Engineer: How does a minibinder grip a largely greasy helical surface with charges scattered along it? The site on this XRE family transcriptional regulator from Burkholderiaceae mixes leucines, valines and a phenylalanine with acidic side chains.

Target: MLPTTRKKLRGKKEEIGAEYPLAIAMALKEELGGSRQTIKKLARWTGASERTVQNWLGGVRGPSGPHLVALAKHSPAVHFAYLSMTGRADGPTSDVNASVALLREALALLTACRLS

Starting binder: SLKALIRYVETLIREGKAVNRAVKAKLARLEKRPPSGEVEEAFNTHSIADSKLQTAINILEATLRELKAQ

Folding the sequences together gives this model.
Amino acid sequence: MLPTTRKKLRGKKEEIGAEYPLAIAMALKEELGGSRQTIKKLARWTGASERTVQNWLGGVRGPSGPHLVALAKHSPAVHFAYLSMTGRADGPTSDVNASVALLREALALLTACRLS
Amino acid sequence: SLKALIRYVETLIREGKAVNRAVKAKLARLEKRPPSGEVEEAFNTHSIADSKLQTAINILEATLRELKAQ
Repeated sequence: MLPTTRKKLRGKKEEIGAEYPLAIAMALKEELGGSRQTIKKLARWTGASERTVQNWLGGVRGPSGPHLVALAKHSPAVHFAYLSMTGRADGPTSDVNASVALLREALALLTACRLS
Repeated sequence: SLKALIRYVETLIREGKAVNRAVKAKLARLEKRPPSGEVEEAFNTHSIADSKLQTAINILEATLRELKAQ
């Protein structure tokens, strides 16, 4: 009875949870990369430990609410990822997200190509 | 923050165009090679990437114009 309702909510919660860490990781990597310098920069922006930042970049864990706010203040890519996830992206923000997706797809194709 | 967004979009355009130039140069080199399954596959892959890059750049340039008009 309640397990069925919990399963339904848990499934949706788990799906959203998986999307959030990945979306933030992709936004950060696309804008800043994943270098040691990037890790130090993100730690300075947020007050988080470098281990915590590494978990964000790896998509293992999403930032907490306060960390997300700090990231969004400094990172347009995180800001756009947040708006996209809330369904409030429109006009310029939505167009930027669509363009970034196309750039990622093109780079993935080129990276997978074996012939140099 | 509008200035930050404009700068971000300008960066994406610049970097996207650099990649697109490299892809077009690769396509030209592939066209000169003897046909093979491997060459054909690489050509098709780069053609698709070129199309996605051009579309992204076109969207970004239109977006930049809108942002600067604000």

Analyst: The binder's first helix reaches target F80, L107 and L110, while its second runs from P92 to L115. Every structure and outcome here is a computer prediction, with nothing measured at the bench.

Engineer: What about binder substitutions R33Y, K52R and L60Q? R33 touches target L115, K52 lies along L102, A106 and L109 while pairing with E105, and L60 meets S99.

Analyst: The variant ranks worse. Y33 leaves L115, and R52 keeps the salt bridge but loses A106 and L109. Q60's new hydrogen bond to S99 may not repay the lost packing.

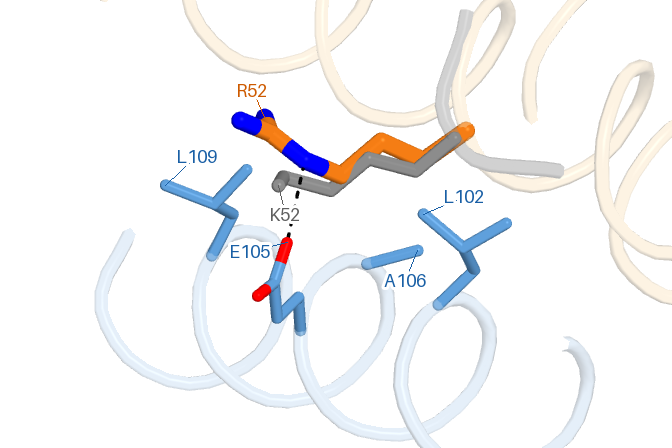
K52R beside target L102, E105, A106 and L109, with the old side chain gray, the new orange and the target blue. Here and below, any dashes link polar atoms that lie close in one sampled model; a bond that most other predictions lack is treated as absent in the text.

Engineer: And V23F with I59M? V23 rests on target L110, and I59 on D95.

Analyst: Predicted binding is sharply reduced, with no reliable placement of the binder. Phenylalanine may be too bulky at 23, but there are no contacts to check.

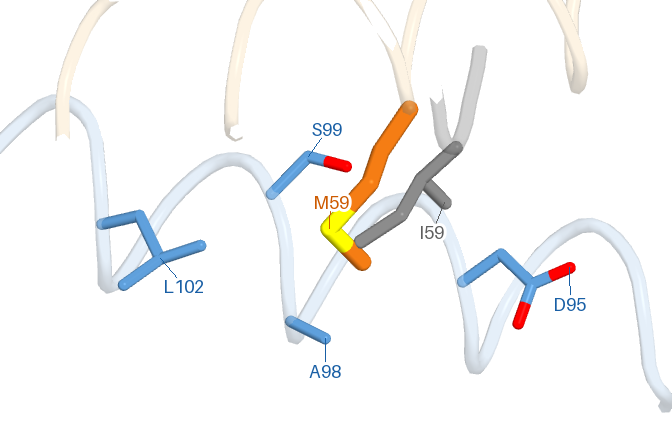
I59M near target D95, S99 and L102.

Engineer: L5D, V9I and E15K? L5 contacts target F80, V9 grazes V96, and E15 has no lasting partner.

Analyst: Together they are predicted to be beneficial, and this becomes the incumbent. D5 stays against F80, I9 reaches V96 properly, and K15 brushes target E30. Fuller packing and a more suitable charge could both contribute.

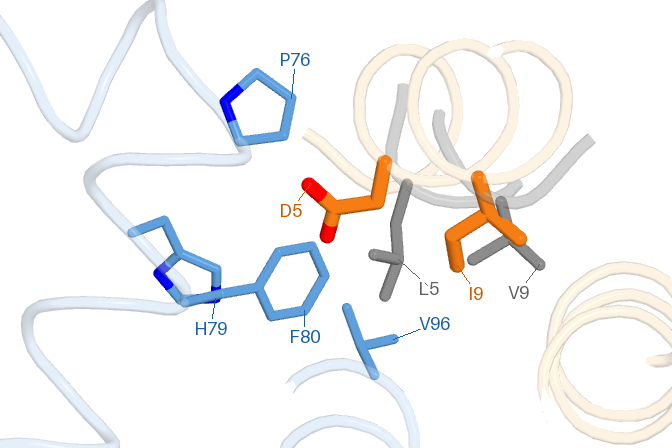
L5D and V9I with target P76, H79, F80 and V96.

Engineer: D5R, K26M and T45I? D5 sits on target F80, K26 hydrogen-bonds to the L115 backbone, and T45 touches L109.

Analyst: This ranks far worse. I45 adds C113, but R5 leaves F80, M26 disengages, and binder Y8 loses E31, P76 and A77. The first helix seems to lose its footing.

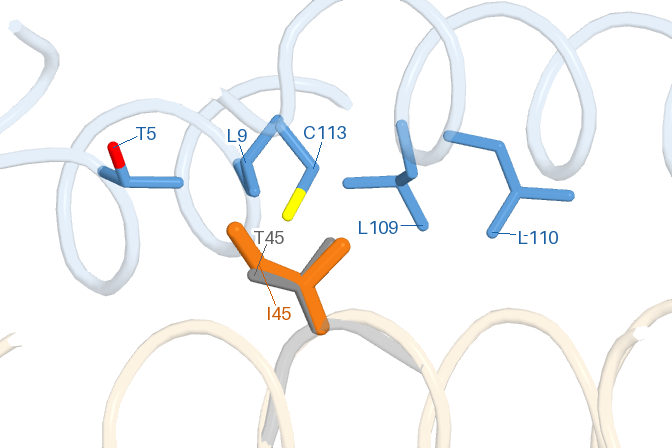
T45I near target L109, L110 and C113, with the old binder superimposed on the new pose.

Engineer: L12N and A42V? L12 skims target V96, V100 and L103, and A42 meets L115.

Analyst: The pair is predicted to be harmful, although N12 contacts V100 and L103, and V42 adds C113. Placing an amide among greasy side chains may cost it favorable contact with water.

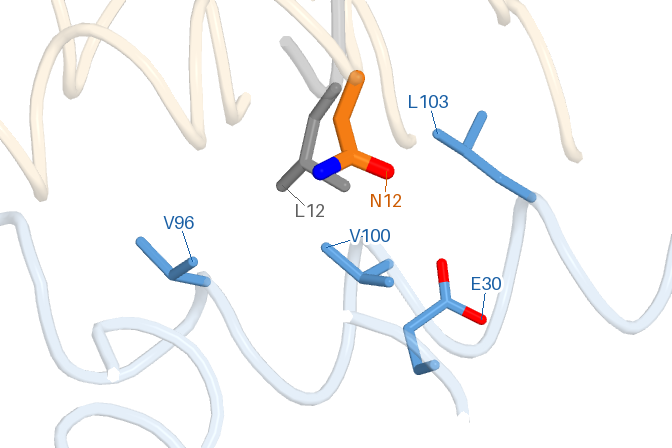
L12N among target V96, V100 and L103.

Engineer: Y8K, V19T and I59R? Y8 lies against target E31, P76, A77 and F80, V19 against L107, and I59 against D95.

Analyst: It is predicted to bind worse. R59 forms a salt bridge with D95, but K8 loses the ring's contacts and T19 only grazes L107 and L110. Those losses probably outweigh the new charge pair.

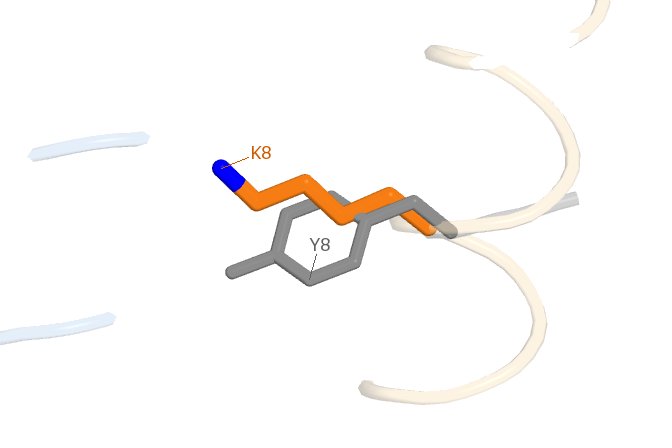
Y8K with the old binder overlaid on the new pose and no target residue near enough to draw.

Engineer: D5S and E38N? D5 touches target F80, and E38 just reaches L115.

Analyst: Predicted binding is reduced. Both contacts persist, so they offer no explanation, though each substitution removes a negative charge.

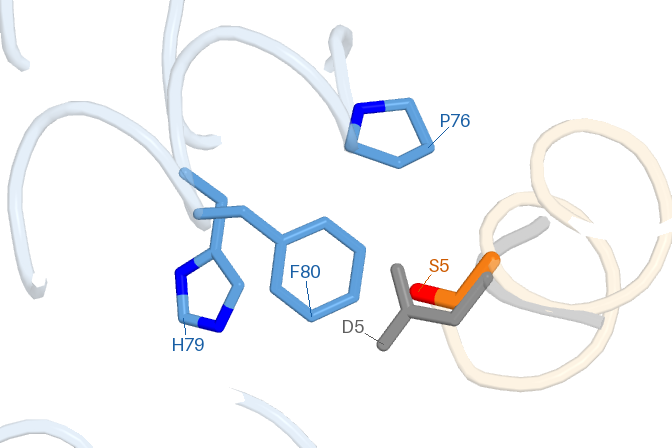
D5S beside target P76, H79 and F80.

Engineer: L30Q and R33K? Binder L30 brushes target L115, and R33 rests against it.

Analyst: The variant ranks worse. Neither replacement holds L115, and binder H46 loses L110. As with tyrosine at 33, uncovering L115 may be the cost.

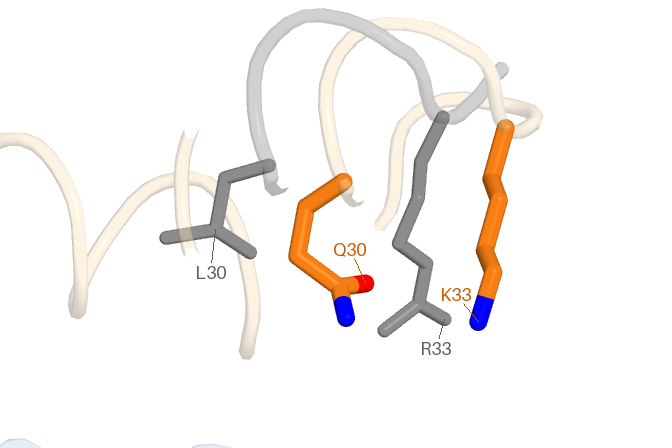
R33K and L30Q with the old binder overlaid on the new pose and no target residue within drawing range.

Engineer: A49F, L60K and E66W? A49 faces target A106 and L110, L60 touches S99, and E66 sits near the like-charged D95.

Analyst: The set is predicted to be strongly deleterious, and no dependable complex emerges. A ring may not fit in alanine's space, though the other substitutions could share the blame.

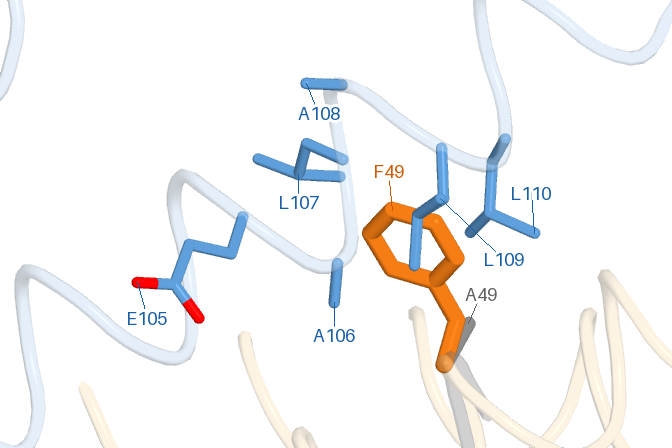
A49F near target A106, L109 and L110, with the variant superimposed on the earlier pose.

Engineer: A4N, L12E and A49V? A4 grazes target P76, L12 skims V96, V100 and L103, and A49 meets A106 and L110.

Analyst: This ranks worse, even though N4 contacts P76 and E12 pairs with target R104. V49 adds L109 while binder T45 and I48 lose it, suggesting that extra bulk wedges the helices apart.

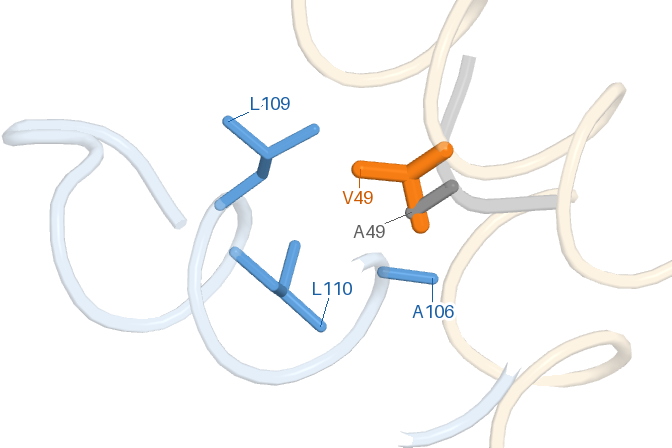
A49V against target A106, L109 and L110.

Engineer: D5F and K52M? D5 touches target F80, and K52 spans L102 to L109, with its salt bridge to E105.

Analyst: Predicted binding is essentially unchanged, so the incumbent stays. F5 adds P92 and V96, and M52 keeps lysine's packing without the bridge. Either the charge matters little or the added packing offsets its loss.

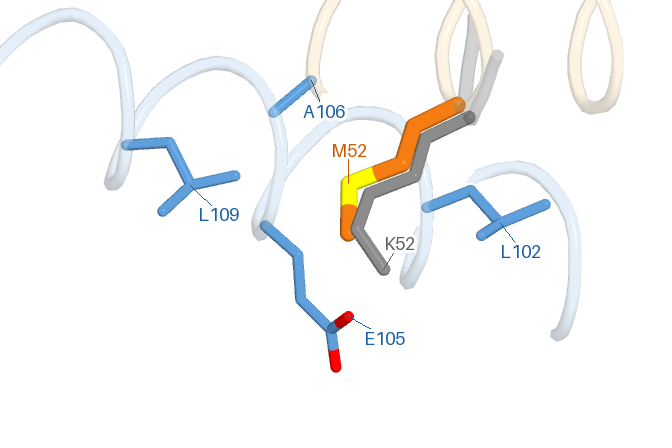
K52M along target L102, E105, A106 and L109.

Engineer: E40R, I48E and I59T? E40 has no regular partner, I48 touches target L109, and I59 meets D95.

Analyst: The variant is predicted to bind better and becomes the incumbent. R40 remains unengaged, E48 and T59 keep the same partners, and binder L60 adds V96. Polar threonine may suit D95's surroundings, but the contacts leave the cause open.

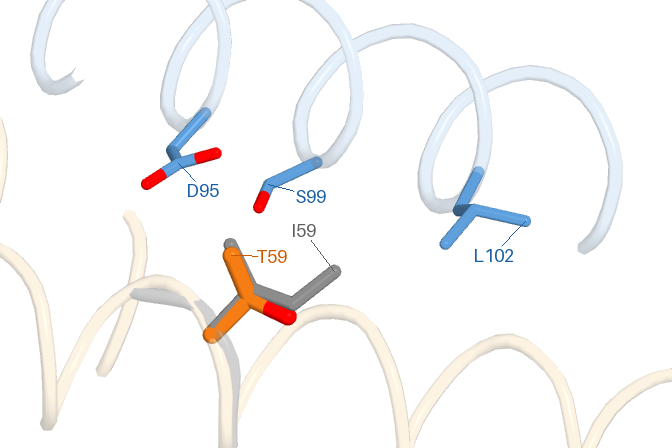
I59T beside target D95, S99 and L102.

Engineer: D5W and A49L? D5 rests on target F80, and A49 on A106 and L110.

Analyst: Predicted binding is greatly reduced. W5 adds P76 and H79, but L49 loses L110, and binder A42, H46 and E48 lose L115, L110 and L109 respectively. Crowding at 49 again looks plausible.

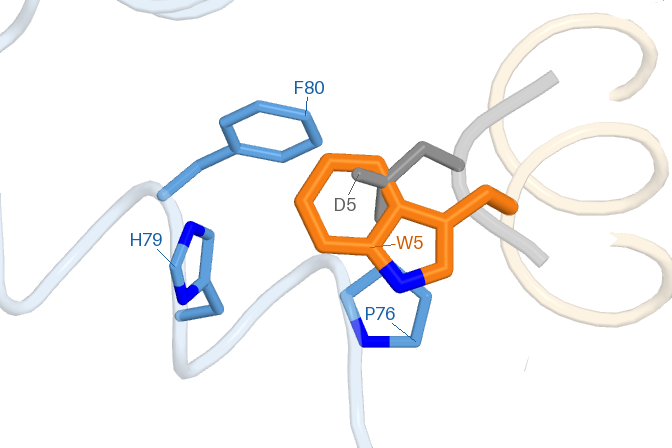
D5W with target P76, H79 and F80.

Engineer: Y8F, T45F and K52Y? Y8 contacts target E31, P76, A77 and F80, T45 touches L109, and K52 lies along the helix, paired with E105.

Analyst: They are predicted to be deleterious. F8 keeps its partners, F45 trades L109 for A112 and C113, and Y52 packs without a salt bridge. Since methionine at 52 was tolerated, the added bulk or the missing Y8 hydroxyl may matter more than charge.

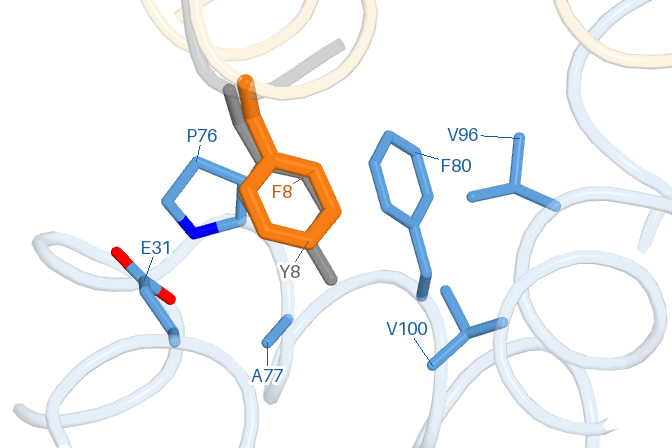
Y8F among target E31, P76, A77 and F80.

Engineer: Y8L, K26N and T59Q? Y8 occupies that same patch, K26 hydrogen-bonds to the target's S116 backbone, and T59 touches D95.

Analyst: It ranks much worse and yields no trustworthy binding arrangement. Losing the broad ring is one possible cause.

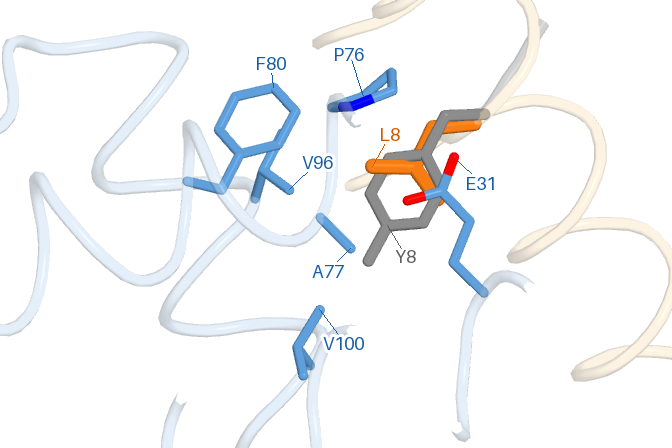
Y8L near target E31, P76, A77 and F80, with the variant superimposed on the earlier pose.

Engineer: V23L and L60N? V23 meets target L110, and L60 covers V96 and S99.

Analyst: These are predicted to be very harmful. The binder shifts, L23 moves to C113 and L115, and N60 hydrogen-bonds to S99 but leaves V96. The original nonpolar shapes seem to seat the helices better.

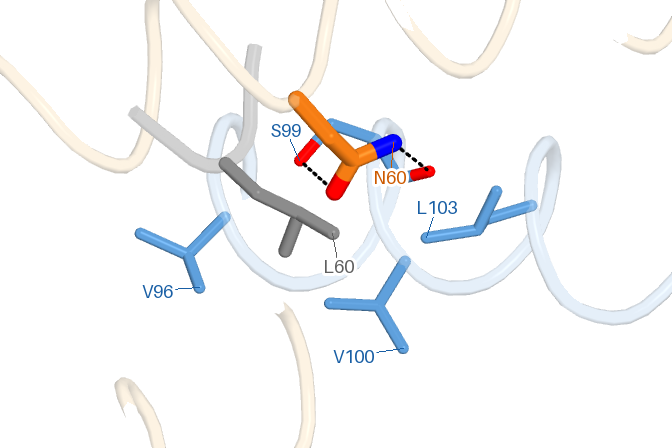
L60N near target V96, S99, V100 and L103.

Engineer: A4M and L67E? A4 lightly touches target P76, and L67 grazes P92.

Analyst: The pair is predicted to be helpful and is carried forward. M4 settles against P76, while E67 remains marginal at P92. Methionine may cover the proline better, and glutamate may suit an exposed position.

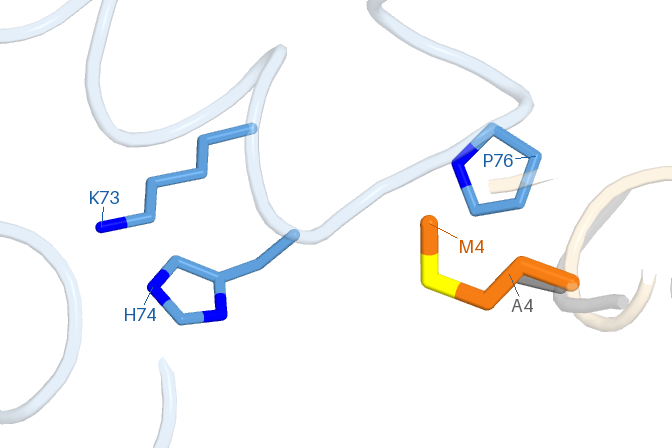
A4M beside target K73, H74 and P76.

Engineer: Which design comes out best?

Analyst: That one, combining A4M, L5D, V9I, E15K, E40R, I48E, I59T and L67E. It ranks far better than the start, with a confidently predicted interface.

Final binder: SLKMDIRYIETLIRKGKAVNRAVKAKLARLEKRPPSGEVREAFNTHSEADSKLQTAINTLEATLREEKAQ

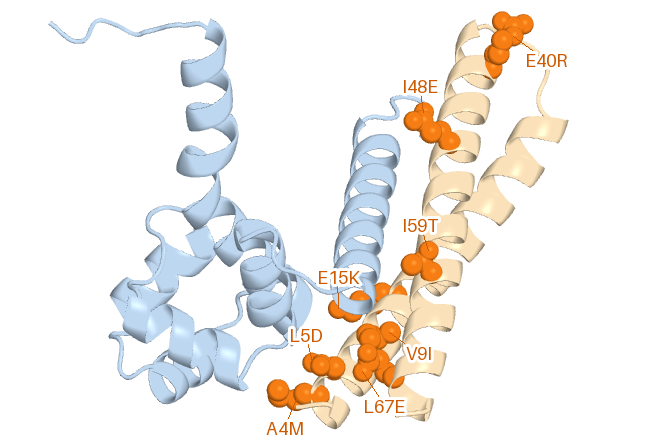
The final complex, with the target pale blue, the binder pale orange and substituted side chains as orange spheres.

Engineer: So what does this target want?

Analyst: Substitutions always come in groups here, so individual preferences are inferred. On the binder's first helix, the predictions favor tyrosine at 8 against target P76 and F80, nonpolar M4, I9 and L12, and compact valines at 19 and 23 against L107 and L110. Position 5 accommodates aspartate or phenylalanine, and K15 reaches the E30 backbone.

Beyond that helix, they favor R33 on target L115, small alanine at 49 against A106 and L110, a long unbranched chain at 52, and leucine at 60. Polar residues are accepted at 48, 59 and 67. They disfavor enlarging 23, 45 or 49, making 12 or 60 polar, and giving up close packing for a new hydrogen bond or salt bridge.